Designing a nanobody against a bacterial sigma-54 interaction domain

The target is a bacterial sigma-54 factor interaction domain-containing protein, possibly just one domain of it. The site centres on a beta strand flanked by helices and loops, with charged side chains beside hydrophobic patches.

Target sequence: MLKLVERVARSNAAVLTTGESGTGKELIARAIHHYSMRCSRAWVDLKCAMPPELLLESELFGYEKGALRGAAATKPGLLELSNTGSVFLDEIGELPPRMQVKLLSLDGEPYYRLGGTRKISVDSRVIAATNADLEKALKEGSFRRDLYHSVAQVEIKVPPLRERTADIAPLQMSAR

Starting nanobody, 112 residues: EVQLVESGGGLVQAGGSLRLSCVASGIDVEFRTMAWYRQPPGNERDWVATIGGDEAVYADSVKGRFTVSRDNAKNTLYLQMNSLEPEDTATYYCWDTRNSIWGQGTLVTVSS

Backbone model:
């Protein structure tokens, strides 16, 4: 696993990590950043299941003063903070359909803050994670195929911890 | 399960300094994308600063006066506030962006 992570980290390819909850997908994602050429640059993480959808949108893309009810200050988005660094998108299978369209901009296409008119471009390495069955979501049309290809240039399947320790190894049951 | 507990607020004279603490449990603050927000009396919650990895960004109104830092051994996020002005009076909240979790807040009052 670590040698695979080191090889993948040397590129700028978007990485999708898959596996059950609690399998260390976040740790794998952080290791990719650590071994990358971006290791001293920003690391920004968020969950794509952030309700409400407007909160997710405003966190990722930022907003100009007055663009939202209660927006007393201009707030740069997390994508701006992650420029030249890495962005970790956890639970990417939970993206609302409208957000899937907006995130096609992850390929470096310019975007705007909410309520803004100045084009913003970022160079952020995308690392994503999901425990969802994306093959099923693609078949059903609930996840866009073009977004999948943008975020899954490399896929890493993280095995459950039970499969990594040994075929018959007991659970950790004695240490306190 | 994730809990954020802010402290260090209080009454301070204009021009003074305070350091706010946010002690986390259920998450590690190391490399977590976290933020500070504040809610002035009778107003809406407003963004102050965000930290992601070792990089931080600040609202224009606090830039140069406020600094975010972490102590990973204590699992604590800090907000160092210098050159405080009466308009900095607010309840300050710690925010875990990834889990969408707020702390309970700590009140800062800056008198003129």
């Amino acid at each position: 696993m670590l040698k695979l992570v080191e090889r993948v980290a040397r590129s700028n390819a978007a990485v999708l990590t898959t596996g059950e909850s609690g399998t260390g997908k976040e740790l794998i994602a952080r290791a990719i950043h650590h071994y990358s050429m971006r290791c001293s640059r920003a690391w920004v993480d968020l969950k794509c299941a952030m309700p409400p959808e407007l909160l997710l949108e405003s966190e990722l893309f930022g907003y100009e003063k007055g663009a939202l009810r209660g927006a007393a200050a201009t707030k740069p988005g997390l994508l701006e903070l992650s420029n030249t660094g890495s962005v970790f998108l956890d639970e990417i299978g939970e993206l609302p359909p409208r957000m899937q369209v907006k995130l096609l901009s992850l390929d470096g296409e310019p975007y705007y803050r909410l309520g803004g008119t100045r084009k913003i471009s970022v160079d952020s390495r995308v690392i994503a994670a999901t425990n969802a069955d994306l093959e099923k979501a693609l078949k059903e049309g609930s996840f866009r195929r073009d977004l999948y290809h943008s975020v899954a240039q490399v896929e890493i399947k993280v095995p459950p911890l039970r499969e990594r320790t040994a075929d018959i190894a007991p659970l950790q049951m004695s240490a306190r | 399960e994730v809990q954020l507990v802010e402290s260090g607020g209080g009454l301070v004279q204009a021009g003074g300094s305070l350091r706010l603490s946010c002690v986390a449990s259920g998450i590690d603050v190391e490399f977590r994308t976290m933020a500070w927000y504040r809610q002035p009396p009778g107003n809406e919650r407003d963004w102050v600063a965000t930290i992601g990895g070792d990089e931080a960004v600040y609202a224009d109104s606090v830039k140069g006066r406020f600094t975010v830092s972490r102590d990973n051994a204590k699992n604590t996020l800090y907000l160092q506030m210098n050159s405080l002005e009466p308009e900095d009076t607010a309840t300050y909240y710690c925010w875990d962006t990834r889990n969408s979790i707020w702390g309970q807040g700590t009140l800062v009052t800056v008198s003129s």

Numbering is sequential along each chain, with no antibody scheme applied, and every mutation is in the binder. All structures and effects on binding here are computed predictions, not measurements.

At the start, CDR1 and CDR2 meet the target's strand. The binder's Phe31 and Gly53 hydrogen-bond to target Trp43, and its Thr33 to target Asp45. The binder's Arg32 and Arg98, the latter in CDR3, form salt bridges with target Glu26 and Asp45, and Arg98 also reaches target Asp90. Framework residues lie against the target's loop around Gly70 to Pro76.

Round 1. There is reason to expect that G53D, V57K and R98K together make binding much weaker. The variant cannot be placed on the target with confidence, so its contacts are unknown. Lysine keeps the charge of the binder's Arg98, but may not reproduce its spread of salt bridges. The other mutations put charges beside target Trp43 and, in place of a hydrophobic contact, target Leu81. Any of them could be responsible.

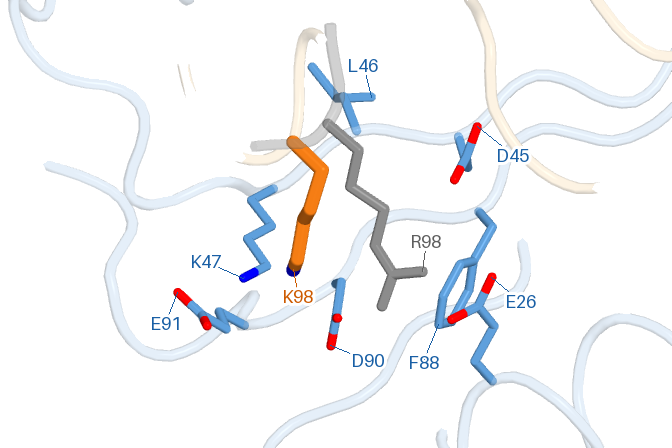
R98K is laid onto the earlier pose near target Glu26, Asp45 and Asp90, with the old side chain gray, the new one orange and target residues blue. Each close-up shows one of several predicted models, with close polar atoms joined by dashes; a bond that most other predictions lack is treated as absent in the text.

Round 2. The predicted effect of D28S, G52A, G53S and E55K, judged against the starting design, is an improvement. In CDR2, Ser53 hydrogen-bonds to the backbone of target Trp43, as the glycine did, while Ala52 only brushes the strand. The binder's Ser28 and Lys55 hold no lasting contacts. Its Arg98 gains a backbone hydrogen bond with target Lys47, and its Thr33 loses one to target Asp45. Replacing glycines may stiffen CDR2, but no mutation is tested alone. All four carry forward into the best design so far.

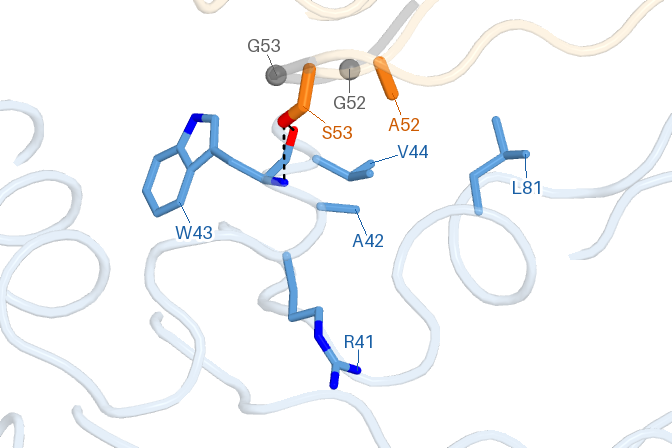
G53S and G52A are shown beside target Ala42, Trp43 and Val44.

Round 3. If F31V, T33P, S53D and S100G go in, the best design so far is expected to remain by far the better binder. Val31 largely gives up the phenylalanine's packing against target Arg30, and Asp53 rests on target Ala42 without the serine's bond to the strand. Pro33 reaches target Leu78, but proline has neither a hydroxyl nor a backbone NH to offer a strand edge. Gly100, like the serine, only grazes target Met50. Poorer pairing with the strand is a plausible cause.

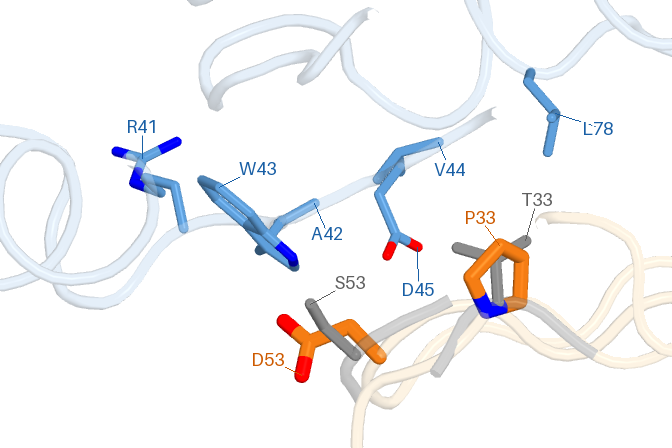
T33P and S53D are shown along target Ala42 to Asp45, with Leu78.

Round 4. For F31L, A59P and R98I, the predicted binding outlook is negative. Ile98 packs against target Leu46 and Phe88, but also against target Asp45 and Asp90, whose charges it cannot balance as arginine did. Leu31 loses most of the contact with target Arg30, and Pro59 stays marginal. Elsewhere, the binder's Asp46 and Asn99 lose hydrogen bonds. Covering carboxylates with a hydrophobic side chain may account for part of the decline.

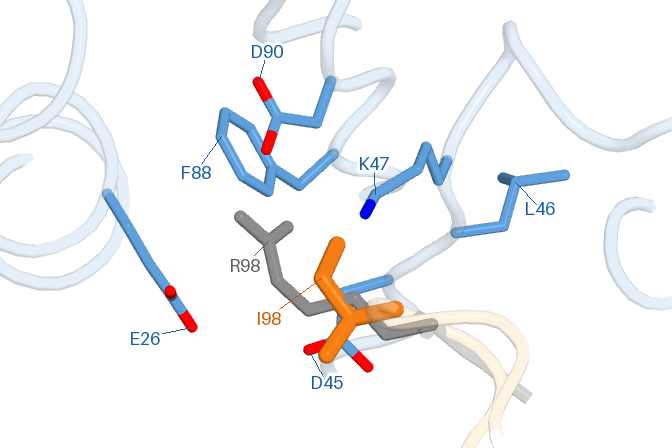
R98I is shown among target Asp45, Leu46, Phe88 and Asp90.

Round 5. We can expect T33R, A52S, S53R and W95F to weaken binding greatly. No reliable pose emerges. The binder's Thr33 and Ser53 are small residues close to the target's strand, so arginines there may be hard to accommodate, especially near target Arg41. That remains an inference, since Ala52 beside the strand and Trp95 on target Leu55 are replaced too.

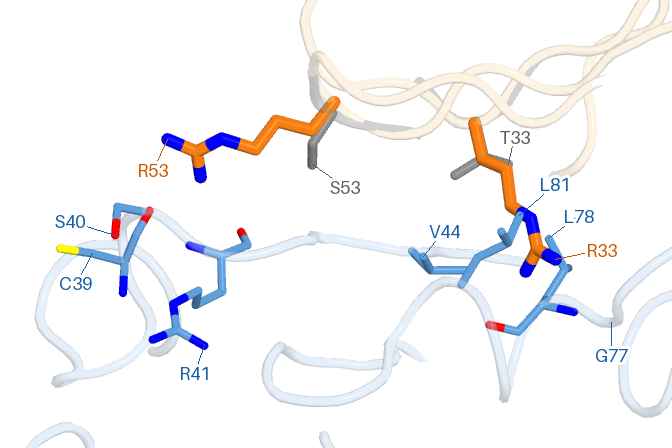
T33R and S53R are laid onto the earlier pose near target Arg41, Val44 and Leu78.

Round 6. The computed effect of T33H and V57F, against the best design so far, is a large reduction in binding. His33 packs against target Leu78, which the threonine hardly reached. Phe57 keeps the valine's contact with target Leu81 but not with target Pro76, and the binder's Thr50 comes off that same leucine. The rings may be too bulky for this patch, and a new salt bridge from framework Glu44 to target Arg69 apparently does not compensate.

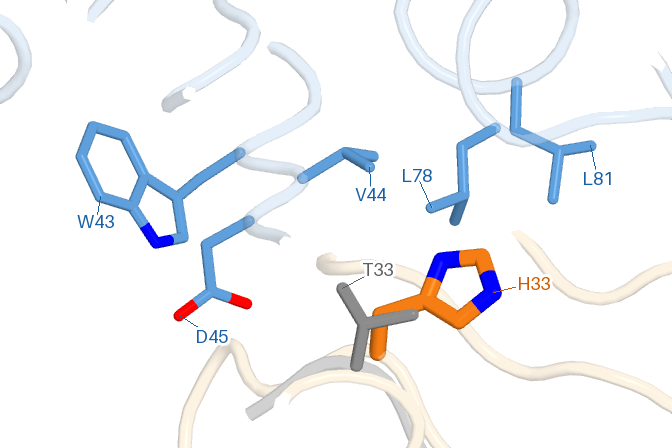
T33H is shown near target Val44, Asp45 and Leu78.

Round 7. With R32F, V57K, T97V and S100R, the variant is predicted to fall far short of the best design so far. The nanobody adopts a different pose. Phe32 now lies on target Ser11, Ala13 and Val154, Val97 meets target His149, and Lys57 and Arg100 pair with target Glu155 and Asp107. The original site has lost Arg32's salt bridge to target Asp45 and Val57's hydrophobic packing, which may explain the move. New salt bridges on another surface are no sign of progress in themselves.

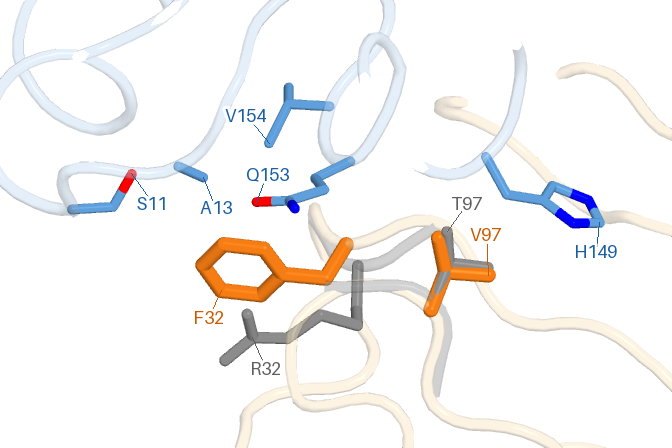
R32F and T97V are shown near target Ser11, Ala13, His149 and Val154, with the old binder laid onto the new pose.

Round 8. For S53V and W95F, the predicted outlook is about neutral, and neither is kept. Val53 gives up the hydrogen bond to target Trp43, while Phe95 packs against target Glu59 where the tryptophan lay on target Leu55. The binder's Asp54 and Lys55 pick up contacts with target Ala42 and Leu81. Unless gains are masking a loss, the serine's hydrogen bond is dispensable.

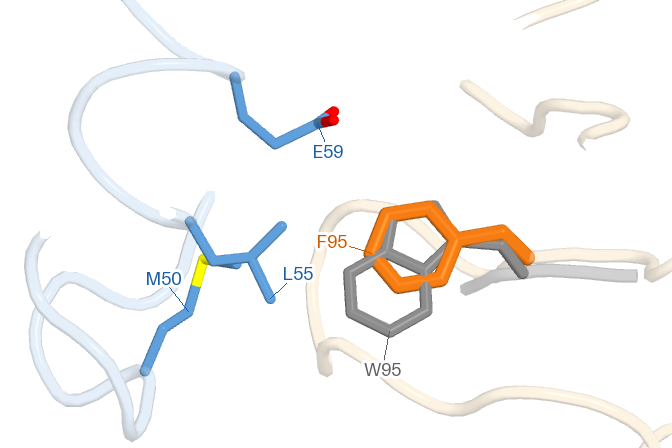
W95F is shown beside target Met50, Leu55 and Glu59.

Round 9. There is reason to expect that N99S and S100W strengthen binding. Ser100 scarcely reached the target, whereas Trp100 spreads over target Leu46, Pro51, Leu55, Leu56 and Glu59 and hydrogen-bonds to the backbone of target Lys47. An indole suits a mostly hydrophobic patch with a backbone acceptor at its edge. Ser99 drops the asparagine's bond to that lysine, but the binder's Thr33 and Thr97 both gain hydrogen bonds to target Asp45. The tryptophan is the tempting explanation, though it is not isolated. Both mutations carry forward.

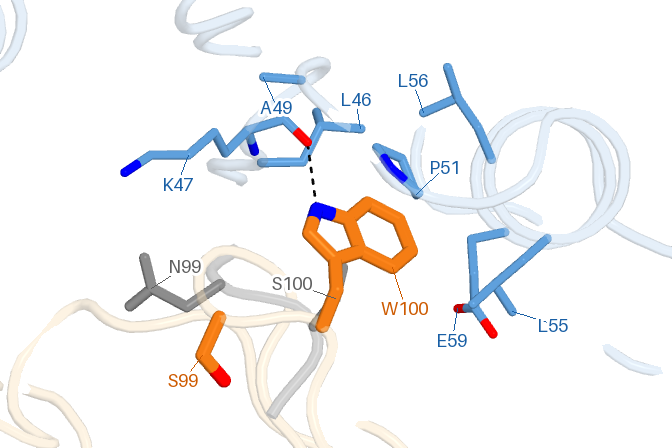
S100W and N99S are shown with target Leu46, Lys47, Pro51, Leu55 and Leu56.

Round 10. The modelled effect of R32L, T50E and T97W is a steep drop in binding from the best design so far. No trustworthy pose is found. The binder's Thr97 was hydrogen-bonded to the backbone of target Asp45 and Lys47, where a tryptophan probably has little room. Leu32 cannot pair with target Glu26 or Asp45, and Glu50 would bring a charge near target Leu78 and Leu81.

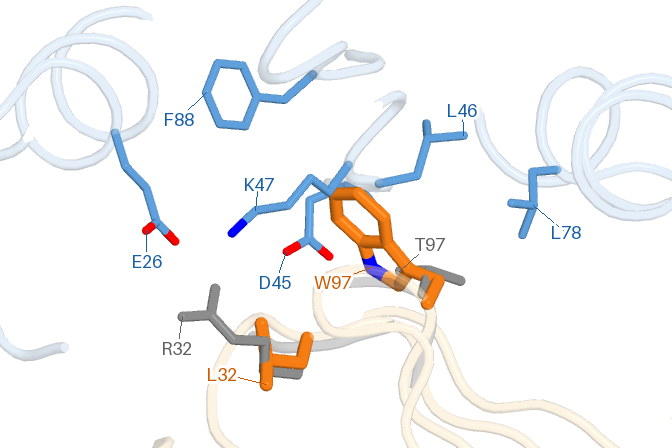
T97W and R32L are laid onto the earlier pose near target Glu26, Asp45, Leu46 and Lys47.

Round 11. If V29I, S53G, K55E and W100S are adopted, the best design so far is predicted to stay ahead. Ser100 gives up the tryptophan's broad packing, though the binder's Trp95 now lies on target Met50 and Leu55. Gly53 loses the bond to target Trp43, and the binder's Arg32 loses its salt bridge with target Asp45. Ile29 and Glu55 make no persistent contact. These three reversions and the isoleucine arrive together, so the loss cannot be assigned to position 100 alone.

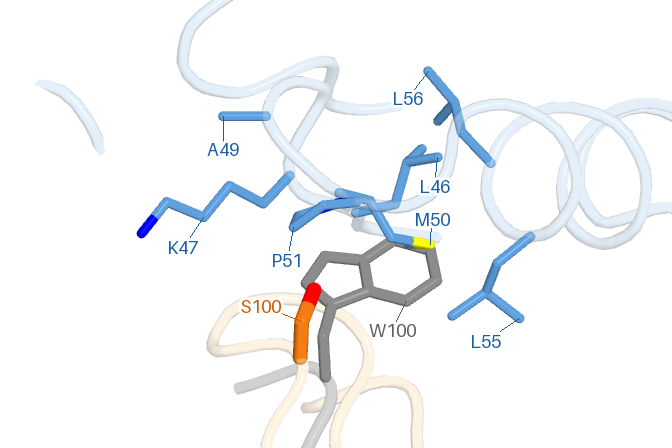
W100S is shown near target Leu46, Met50, Pro51 and Leu55.

Round 12. For R32H, R98G and W100A, the predicted binding outlook is positive. His32 keeps a hydrogen bond to target Glu26, Gly98 only skims the strand, and Ala100 packs against target Lys47 and Met50. Both arginines' salt bridges go, but so does Arg98's close approach to the like charge of target Lys47. The binder's Phe31 regains its backbone bond to target Trp43, and its Trp95 settles on target Met50 and Leu55. Smaller residues may let the loops seat better, although the contacts do not fully explain the gain. All three carry forward.

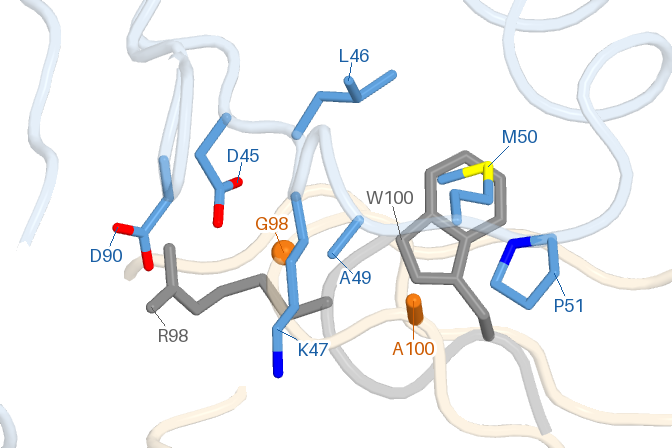
W100A and R98G are shown with target Asp45, Lys47, Met50 and Asp90.

Round 13. We can expect T33V, S53V and G98M to make binding much weaker. Valine is shaped like threonine but lacks its hydroxyl, and Val33 keeps only the main-chain bond to target Asp45. Val53 trades its hydrogen bond to target Trp43 for packing, and the binder's Phe31 loses its own bond there. Met98 puts a nonpolar chain against target Glu26, Asp45 and Asp90. Since S53V was tolerated in round 8, suspicion falls mainly on the other two.

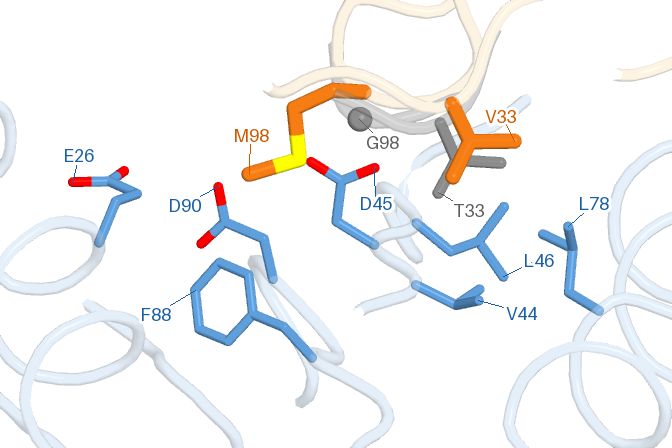
T33V and G98M are shown with target Glu26, Val44, Asp45 and Asp90.

Round 14. The predicted effect of H32R, S53G and K55N, against the best design so far, is a reduction in binding. Arg32 forms a salt bridge with target Asp45 in place of the histidine's bond to target Glu26, and Asn55 has no stable partner. The binder's Gly53 and Phe31 both lose hydrogen bonds to target Trp43, as does its Trp95 to target Glu59. The salt bridge apparently does not make up for these losses.

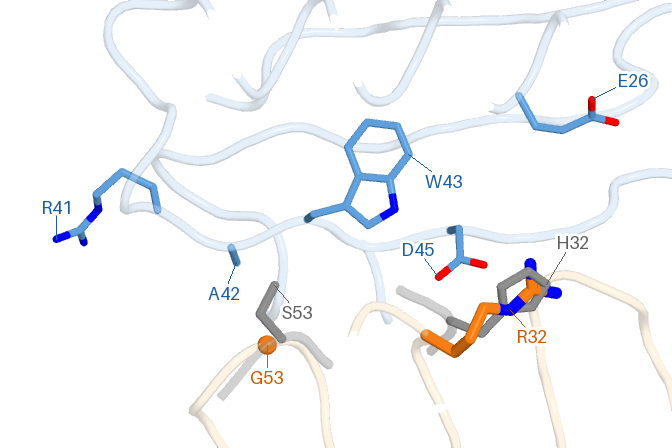
H32R and S53G are shown near target Glu26, Trp43 and Asp45.

Round 15. With E30D and H32Y, the best design so far is predicted to remain much the stronger binder. Tyr32 actually touches more than histidine did, hydrogen-bonding to target Glu26 and Arg30 and packing on target Asp45. Asp30 loses only a glancing contact with target Arg176. The binder's Gly98 gains a backbone bond to the strand while its Phe31 loses one. The larger ring may displace CDR1, but the contacts do not explain so large a fall.

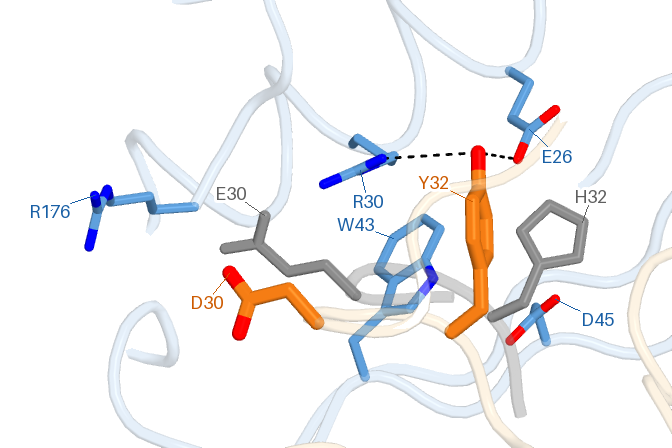
H32Y and E30D are shown with target Glu26, Arg30, Asp45 and Arg176.

The best design overall comes from round 12, with a confidently modelled interface and far better predicted binding than the start. It carries D28S, R32H, G52A, G53S, E55K, R98G, N99S and S100A.

Final sequence: EVQLVESGGGLVQAGGSLRLSCVASGISVEFHTMAWYRQPPGNERDWVATIASDKAVYADSVKGRFTVSRDNAKNTLYLQMNSLEPEDTATYYCWDTGSAIWGQGTLVTVSS

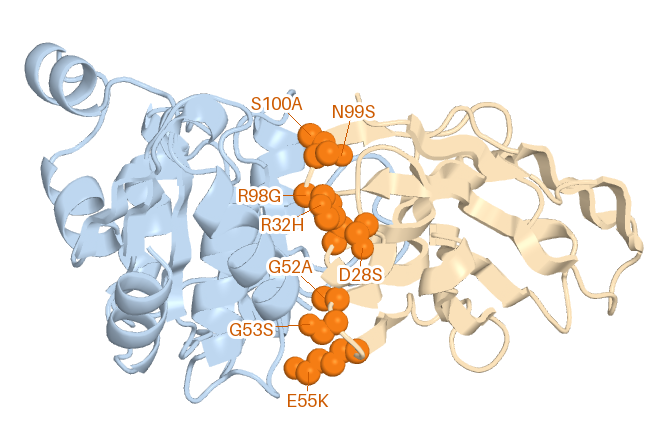
The final complex is shown with the target pale blue, the binder pale orange and the side chains that differ from the start as orange spheres.

The predictions favor a binder that hydrogen-bonds along the target's strand from Trp43 to Lys47. On the binder, that means small hydroxyl side chains at Thr33 and Thr97, with Ser53 helpful but apparently replaceable. They also favor Phe31 against target Arg30, and a compact polar residue such as His32 facing target Glu26. Glycine at binder position 98 and alanine at 100 work in combination with that histidine, leaving the binder's Trp95 to cover target Met50 and Leu55.

Around this core, the binder's Thr50 and Val57 supply modest packing on target Leu81. Its framework Tyr37 bonds to target Glu59, while its Glu44, Asp46 and Trp47 hold the target's loop from Arg69 to Pro76.

The predictions disfavor variants that replace Thr33, put bulk or charge at binder position 57, or set hydrophobic side chains at 32 or 98 against the target's acidic cluster. Because mutations always came in groups, these preferences are inferences, but together they suggest that a close fit to the strand matters more than added salt bridges or larger side chains.